# Fitting a nanobody to a Frankia reductase

A tryptophan sits on a strand of our target, an EthD family reductase from Frankia, and the starting nanobody meets it with a tryptophan of its own. Around this pair, the interface spreads over the target's helices and loops.

Target sequence: MIRWTVFYPKTEGATFDHDYYRDKHIPVFAAALGRSDVEVTRGIDGPHEASATVTFDSLDELKAALAKLDFKFLADDLPNYSTVPGQVQVSETAG

Starting nanobody: EVQLLESGGGEVQPGGSLRLSCAASGFTGPISLMSWYRQAPGKQREWVSTIKRSGSTQYAESVKGRFTISRDNAKNTLYLQMSSLRAEDTAVYYCAAVALDPANYWLEQYWGQGTLVTVKP

The two are predicted to dock like this:
């Protein structure tokens, strides 16, 4: 099981619009992937404001899914909800 | 190779002005936004200002009305005009850009090496 997560860091002075992210951004992202199972989190404590997670059966499936994304849309929409970009972690189930 | 090269830092008296520049090169895709950040001694790096591809701008409350971000698209150069400088503006100022990272298939933030601004009494 491959896990793809984007984490949005807390940065002094920067902001994150959780309602826009959940209600406007994520639905477009999910639709581009043909998925309905994007897990969205709001940070309570720690270094991140928010995250979104999608899982895949393999790295090949992840690569194919990401190739469907409109990076022009992602670049243009980012400033509508965050002053800073997210950081991607790709992980594999370890136990 | 992506590069962000800052210049224009230096020493200035309180109330003075400086203009920072950041030359961007080596990007293979569109730049979503460009920003200035700063880090004072003993403090965490903080966001200062952003200019989006659309040309719209945002500022941290601490610099609003004193700093102006702008961009020269022909030269692919970001500017920060700083005025009414105060001692608390002393910091290393970093240029940053958000663009596609082809290796990771996602948007990444790229950083310059920083330029020092010192406001002296």

All structures and binding outcomes here come from computation, not experiment. Each step makes replacements in the baseline, the best design so far. Residues belong to the nanobody unless labelled as the target's.

## CDR3 and its neighbours along the helices

Q: Y105 in CDR3 rests against target L66. What is the expected affinity change for Y105->M?

A: None to speak of, so the baseline stays. Methionine reaches the same leucine, suggesting that this hydrophobic contact needs no ring.

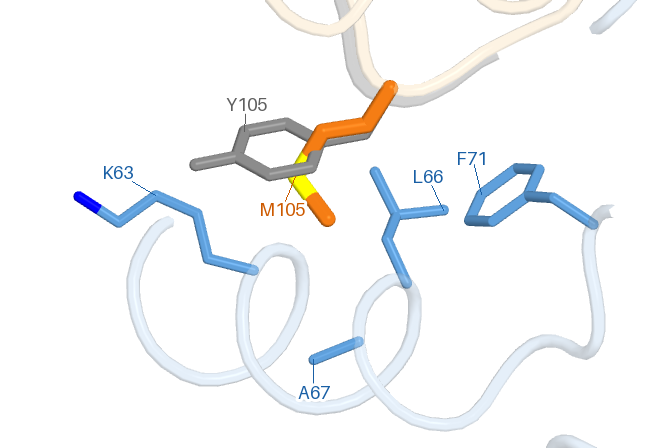
Y105->M near target L66 and F71, with the old side chain gray, the new one orange and target residues blue. These views use one predicted model apiece and draw its polar contacts as dashes; a bond that most other predictions lack is treated as absent in the text.

Q: L33 in CDR1 touches target P79, and L107 in CDR3 meets target L74, A75 and L78. Does L33->W + L107->V reduce binding?

A: No, predicted binding holds, and the baseline is unchanged. W33 covers target L78, P79 and P85, while V107 only grazes the surface. Y105 gains contacts and S32 loses its hold on target A75, so gains and losses may cancel.

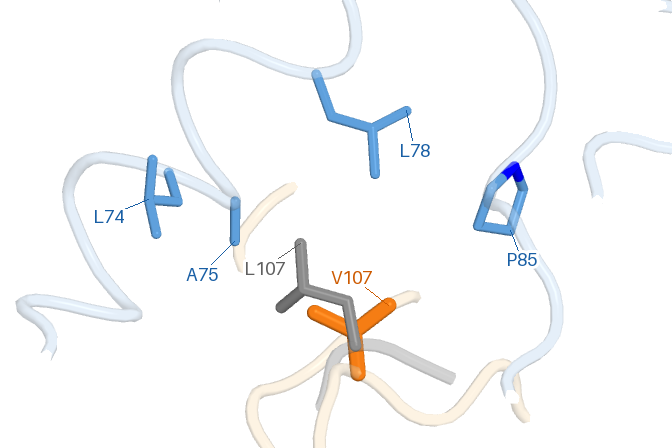
L107->V beside target L74, A75, L78 and P85.

Q: Back at the tyrosine lying against target L66, is there any binding benefit from Y105->V?

A: No predicted benefit, no harm, and tyrosine stays. Valine touches target F71 instead. Position 105 seems to accept quite different hydrophobic shapes.

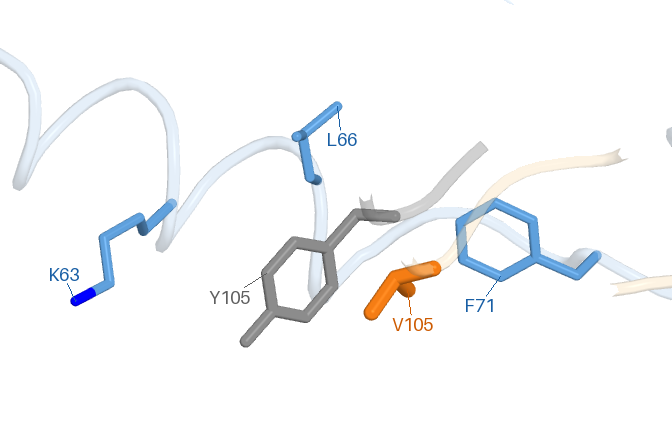
Y105->V with target K63, L66 and F71.

Q: R53 in CDR2 forms a salt bridge with target D76 but sits near the positive target K72. Can I order R53->K without worrying about losing binding?

A: Yes, binding is expected to hold steady, though the baseline keeps arginine. Lysine finds no lasting partner, and S32 and L33 lose contacts. Relief from charge repulsion may offset the missing bridge.

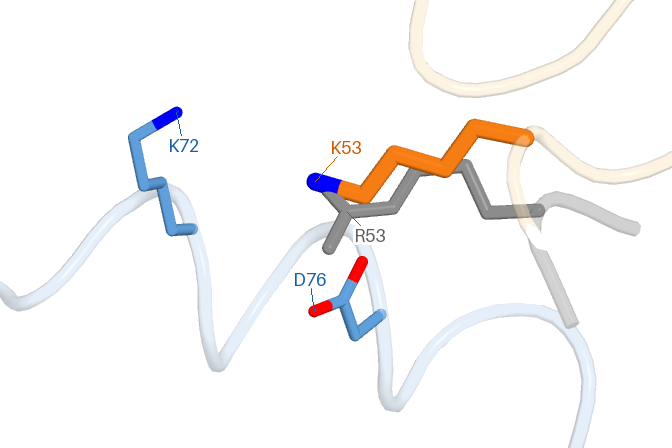
R53->K near target K72 and D76.

Q: L100 in CDR3 leans on target F71. Does L100->I undermine what the baseline does well?

A: No, it keeps pace in the predictions without being adopted. Isoleucine, similarly sized and greasy, preserves that contact.

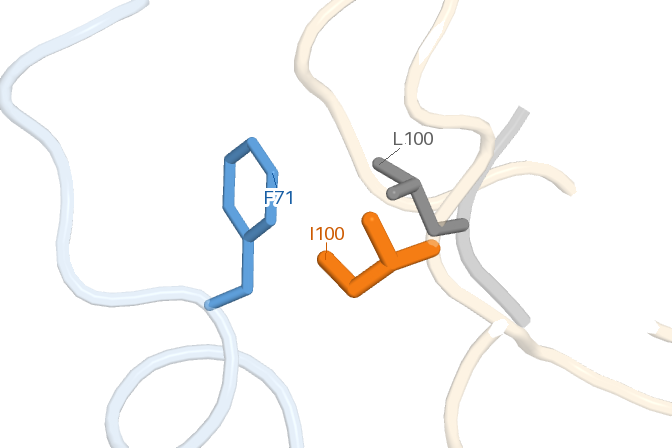
L100->I next to target F71.

## CDR2 around target P79

Q: In CDR2, K52 touches target P79 and Q58 just brushes target T83. What is the expected affinity change for K52->Y + Q58->K?

A: An increase, and both join the baseline. Both new side chains lie against target P79. K58 also hydrogen-bonds to that proline's backbone, and Y52 to the backbone of target S82. Some CDR1 contacts fade. Covering the proline while pairing with exposed backbone plausibly helps, but this step cannot divide the credit.

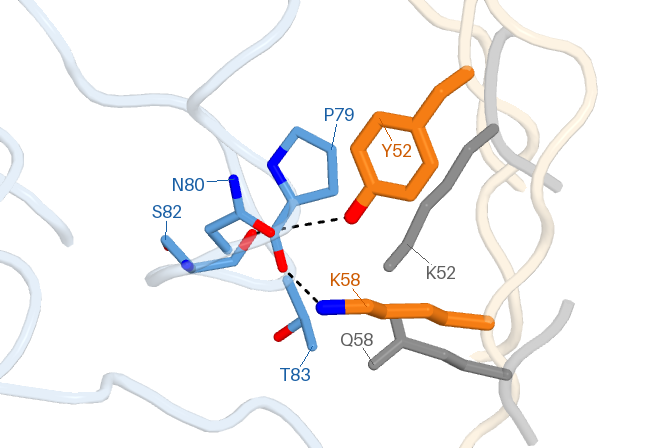
K52->Y + Q58->K around target P79, S82 and T83.

Q: With K58 bonded to target P79 and L100 against target F71, does K58->V + L100->V reduce binding?

A: Yes, it reduces predicted binding, and the pair is dropped. V100 still meets the phenylalanine, but V58 is short, lacks a side-chain donor and loses touch with the target. The missing hydrogen bond is a likely cause, though neither replacement is tested alone.

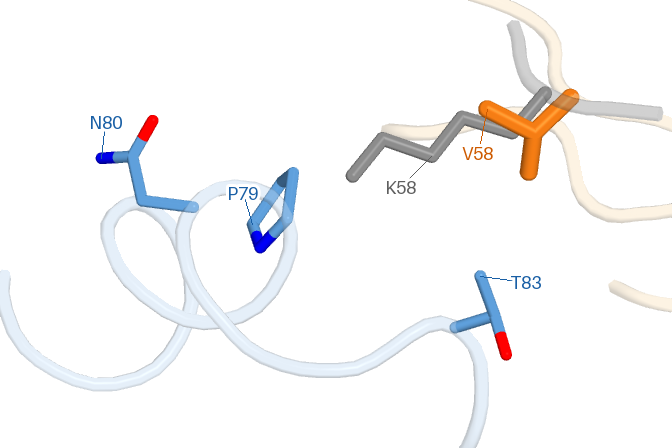
K58->V near target P79, N80 and T83.

Q: Y52 covers target P79 and bonds to the backbone of target S82. Any binding benefit from Y52->F?

A: Neither benefit nor harm is predicted, so Y52 remains. Phenylalanine gives up the hydrogen bond but contacts target L78 and P79. The ring appears to matter more than the hydroxyl.

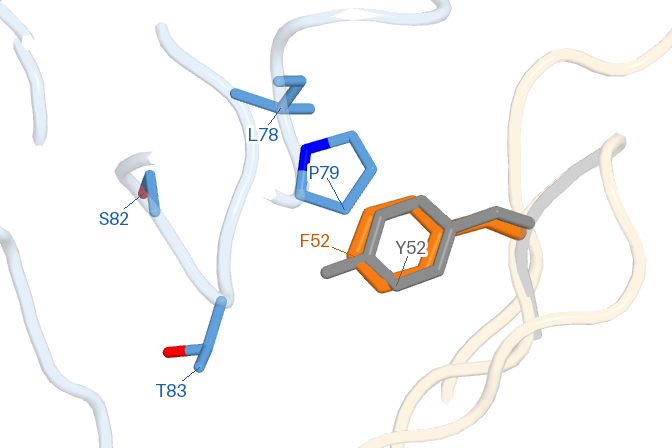
Y52->F beside target L78, P79 and S82.

## CDR1 between helix and loop

Q: L33 now only skims target L78. Can I order L33->M without risking binding?

A: Yes, binding is predicted to improve, and M33 enters the baseline. It nestles among target L78, V84 and P85. An unbranched, flexible chain probably fits this hydrophobic patch more easily than forked leucine.

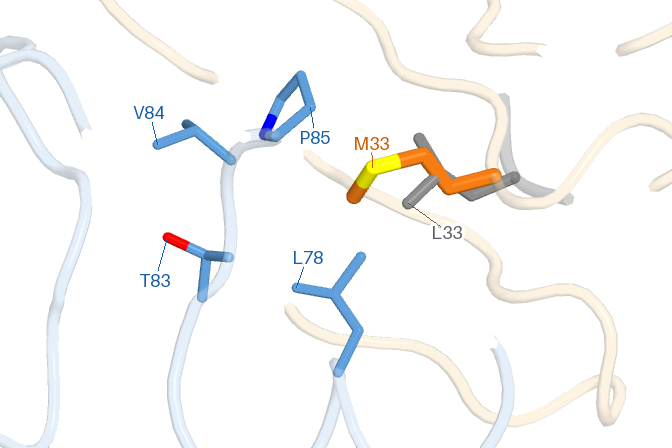
L33->M among target L78, V84 and P85.

Q: Next door, S32 hardly reaches target A75. Does S32->Y undermine the baseline's strengths?

A: No, it builds on them in the model and is carried forward. Tyrosine lies along target F71, K72 and A75, probably burying helix surface that serine is too small to cover.

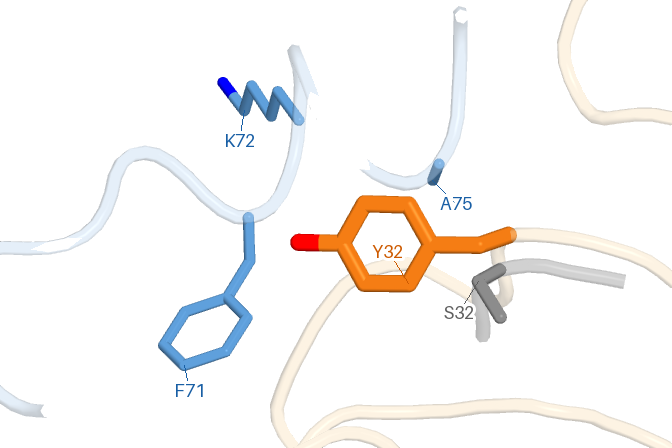
S32->Y alongside target F71, K72 and A75.

## Across CDR2 and CDR3

Q: Y52 engages target L78, P79 and S82, while Q109 in CDR3 touches target P85. What is the expected affinity change for Y52->V + Q109->W?

A: A large decrease, so neither is kept. V52 contacts target D76 and P79, and W109 adds a hydrogen bond to the backbone of target G86. However, position 52's hydrogen bond and R53's salt bridge disappear. Removing the ring may unsettle CDR2, although the bulky tryptophan could share the blame.

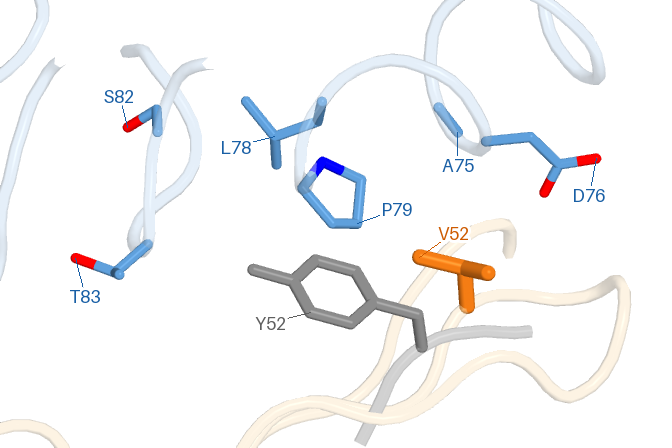
Y52->V near target D76, L78, P79 and S82.

Q: S56 in CDR2 makes only glancing contact with target P79, and L100 still meets target F71. Does S56->I + L100->Y reduce binding?

A: No, it increases predicted binding, giving a new baseline. I56 settles against the proline, and Y100 against the phenylalanine. Extra hydrophobic cover, contact between aromatic rings, or both could be responsible.

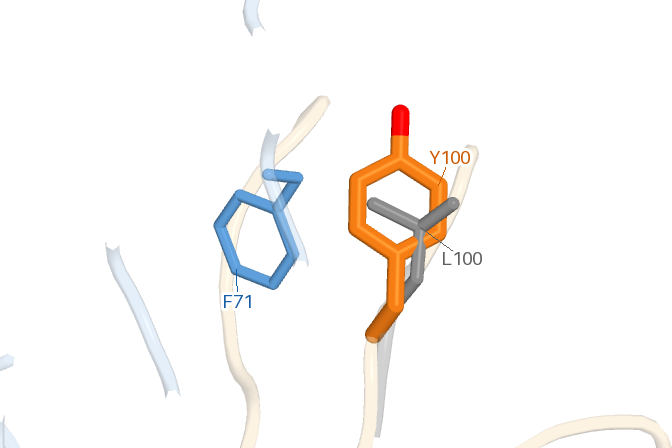
L100->Y next to target F71.

Q: Y52 still spans target L78 and P79 and bonds to target S82. Any binding benefit from Y52->L?

A: None. It is a predicted liability, and tyrosine stays. Leucine retains only the proline contact, and M33 loses target T83, V84 and P85. Since phenylalanine is tolerated earlier, a flat ring seems to offer something that greasiness alone does not.

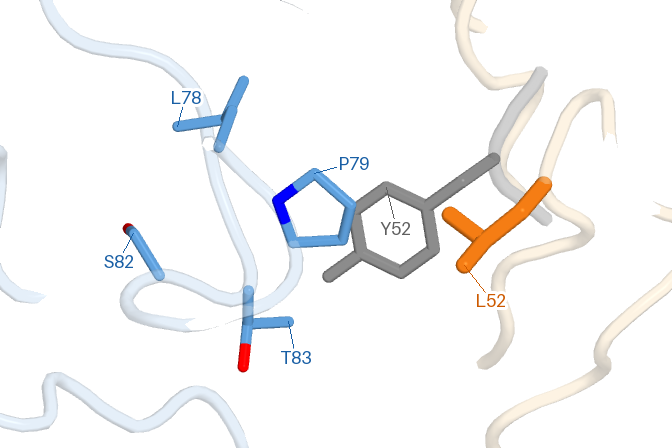
Y52->L with target L78, P79, S82 and T83.

## The target's strands and their surroundings

Q: W106 in CDR3 sits among target W4, F29, F71 and V88. Can I order W106->G without worrying about losing binding?

A: Yes, modelled binding holds steady, though W106 stays in the baseline. Glycine makes scant contact, but Y105 gains a backbone hydrogen bond to target W4 and reaches target L59 and L62. The loop may compensate by rearranging.

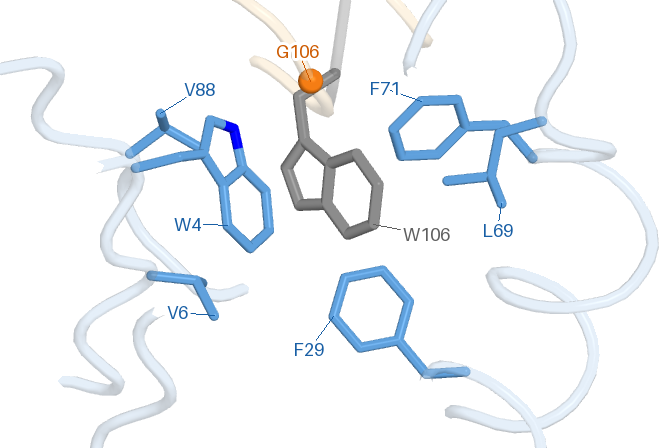
W106->G amid target W4, F29, F71 and V88.

Q: Y32 lines target F71, K72 and A75, and V98 in CDR3 touches target P85. Does Y32->E + V98->A undermine the baseline?

A: No, predicted binding keeps pace, and the baseline stands. E32 still reaches target F71 and A75 despite approaching the negative target D76, and A98 keeps the proline contact. Reach may matter more than aromaticity at 32, though new N104 contacts with target W4 and V88 could mask a cost.

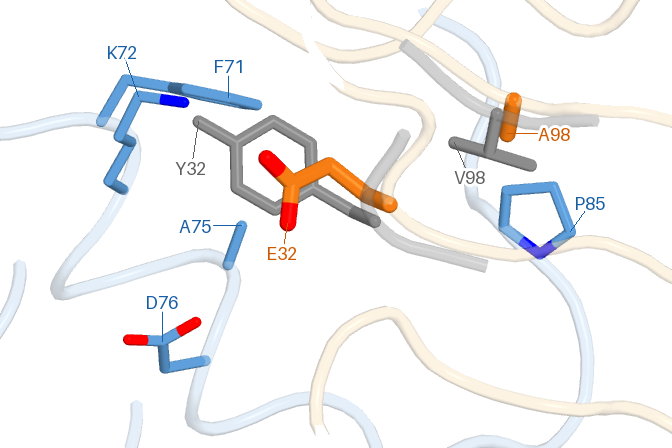
Y32->E + V98->A with target F71, A75, D76 and P85.

Q: N104 in CDR3 lightly brushes target L66, while W106 occupies the cluster around target W4. What is the expected affinity change for N104->Y + W106->R?

A: Essentially none, and neither is adopted. Y104 has no stable partner, and R106 retains only target V88. The contacts do not explain why this costs so little.

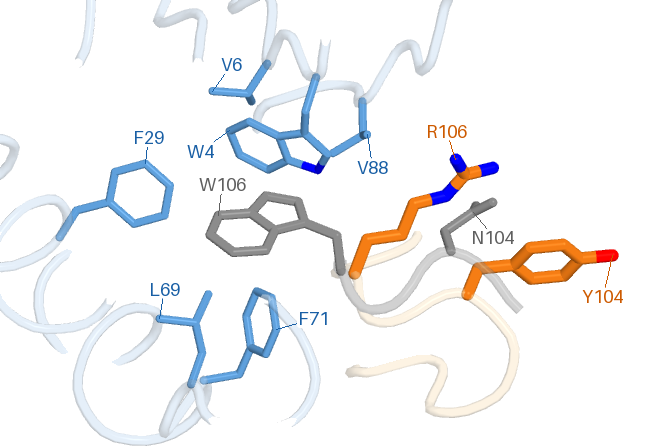
N104->Y + W106->R near target W4, F29, F71 and V88.

## What this target wants from a binder

The best design carries S32->Y + L33->M + K52->Y + S56->I + Q58->K + L100->Y. It is predicted to bind far better than the start, with a confidently modelled interface.

Final nanobody: EVQLLESGGGEVQPGGSLRLSCAASGFTGPIYMMSWYRQAPGKQREWVSTIYRSGITKYAESVKGRFTISRDNAKNTLYLQMSSLRAEDTAVYYCAAVAYDPANYWLEQYWGQGTLVTVKP

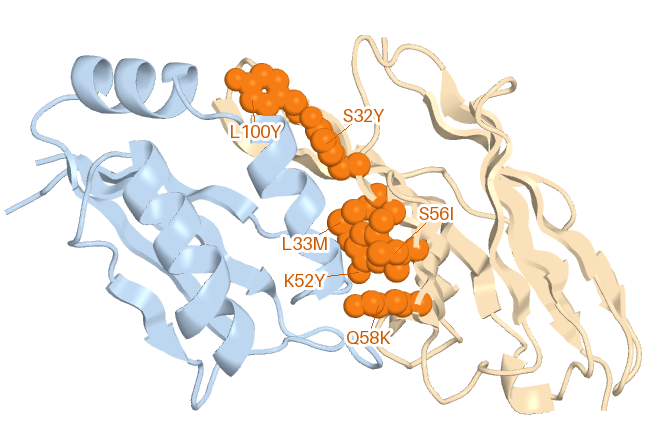
The whole final complex, with the target pale blue, the nanobody pale orange and side chains that differ from the start as orange spheres.

The predictions favor covering target P79 and its surroundings. The clearest preferences are an aromatic ring at 52, flexible methionine at 33, and a side chain at 32 long enough to reach target F71 and A75. Lysine at 58 for a backbone hydrogen bond, hydrophobic isoleucine at 56 and tyrosine at 100 are supported only through paired replacements. Framework residues Y37 and W47 also contact the target's loops but are never varied.

Positions 105 and 106 look tolerant, however impressive W106 appears in the structure. The predictions argue against trading the ring at 52 for a smaller aliphatic group and, less certainly, against valine at 58.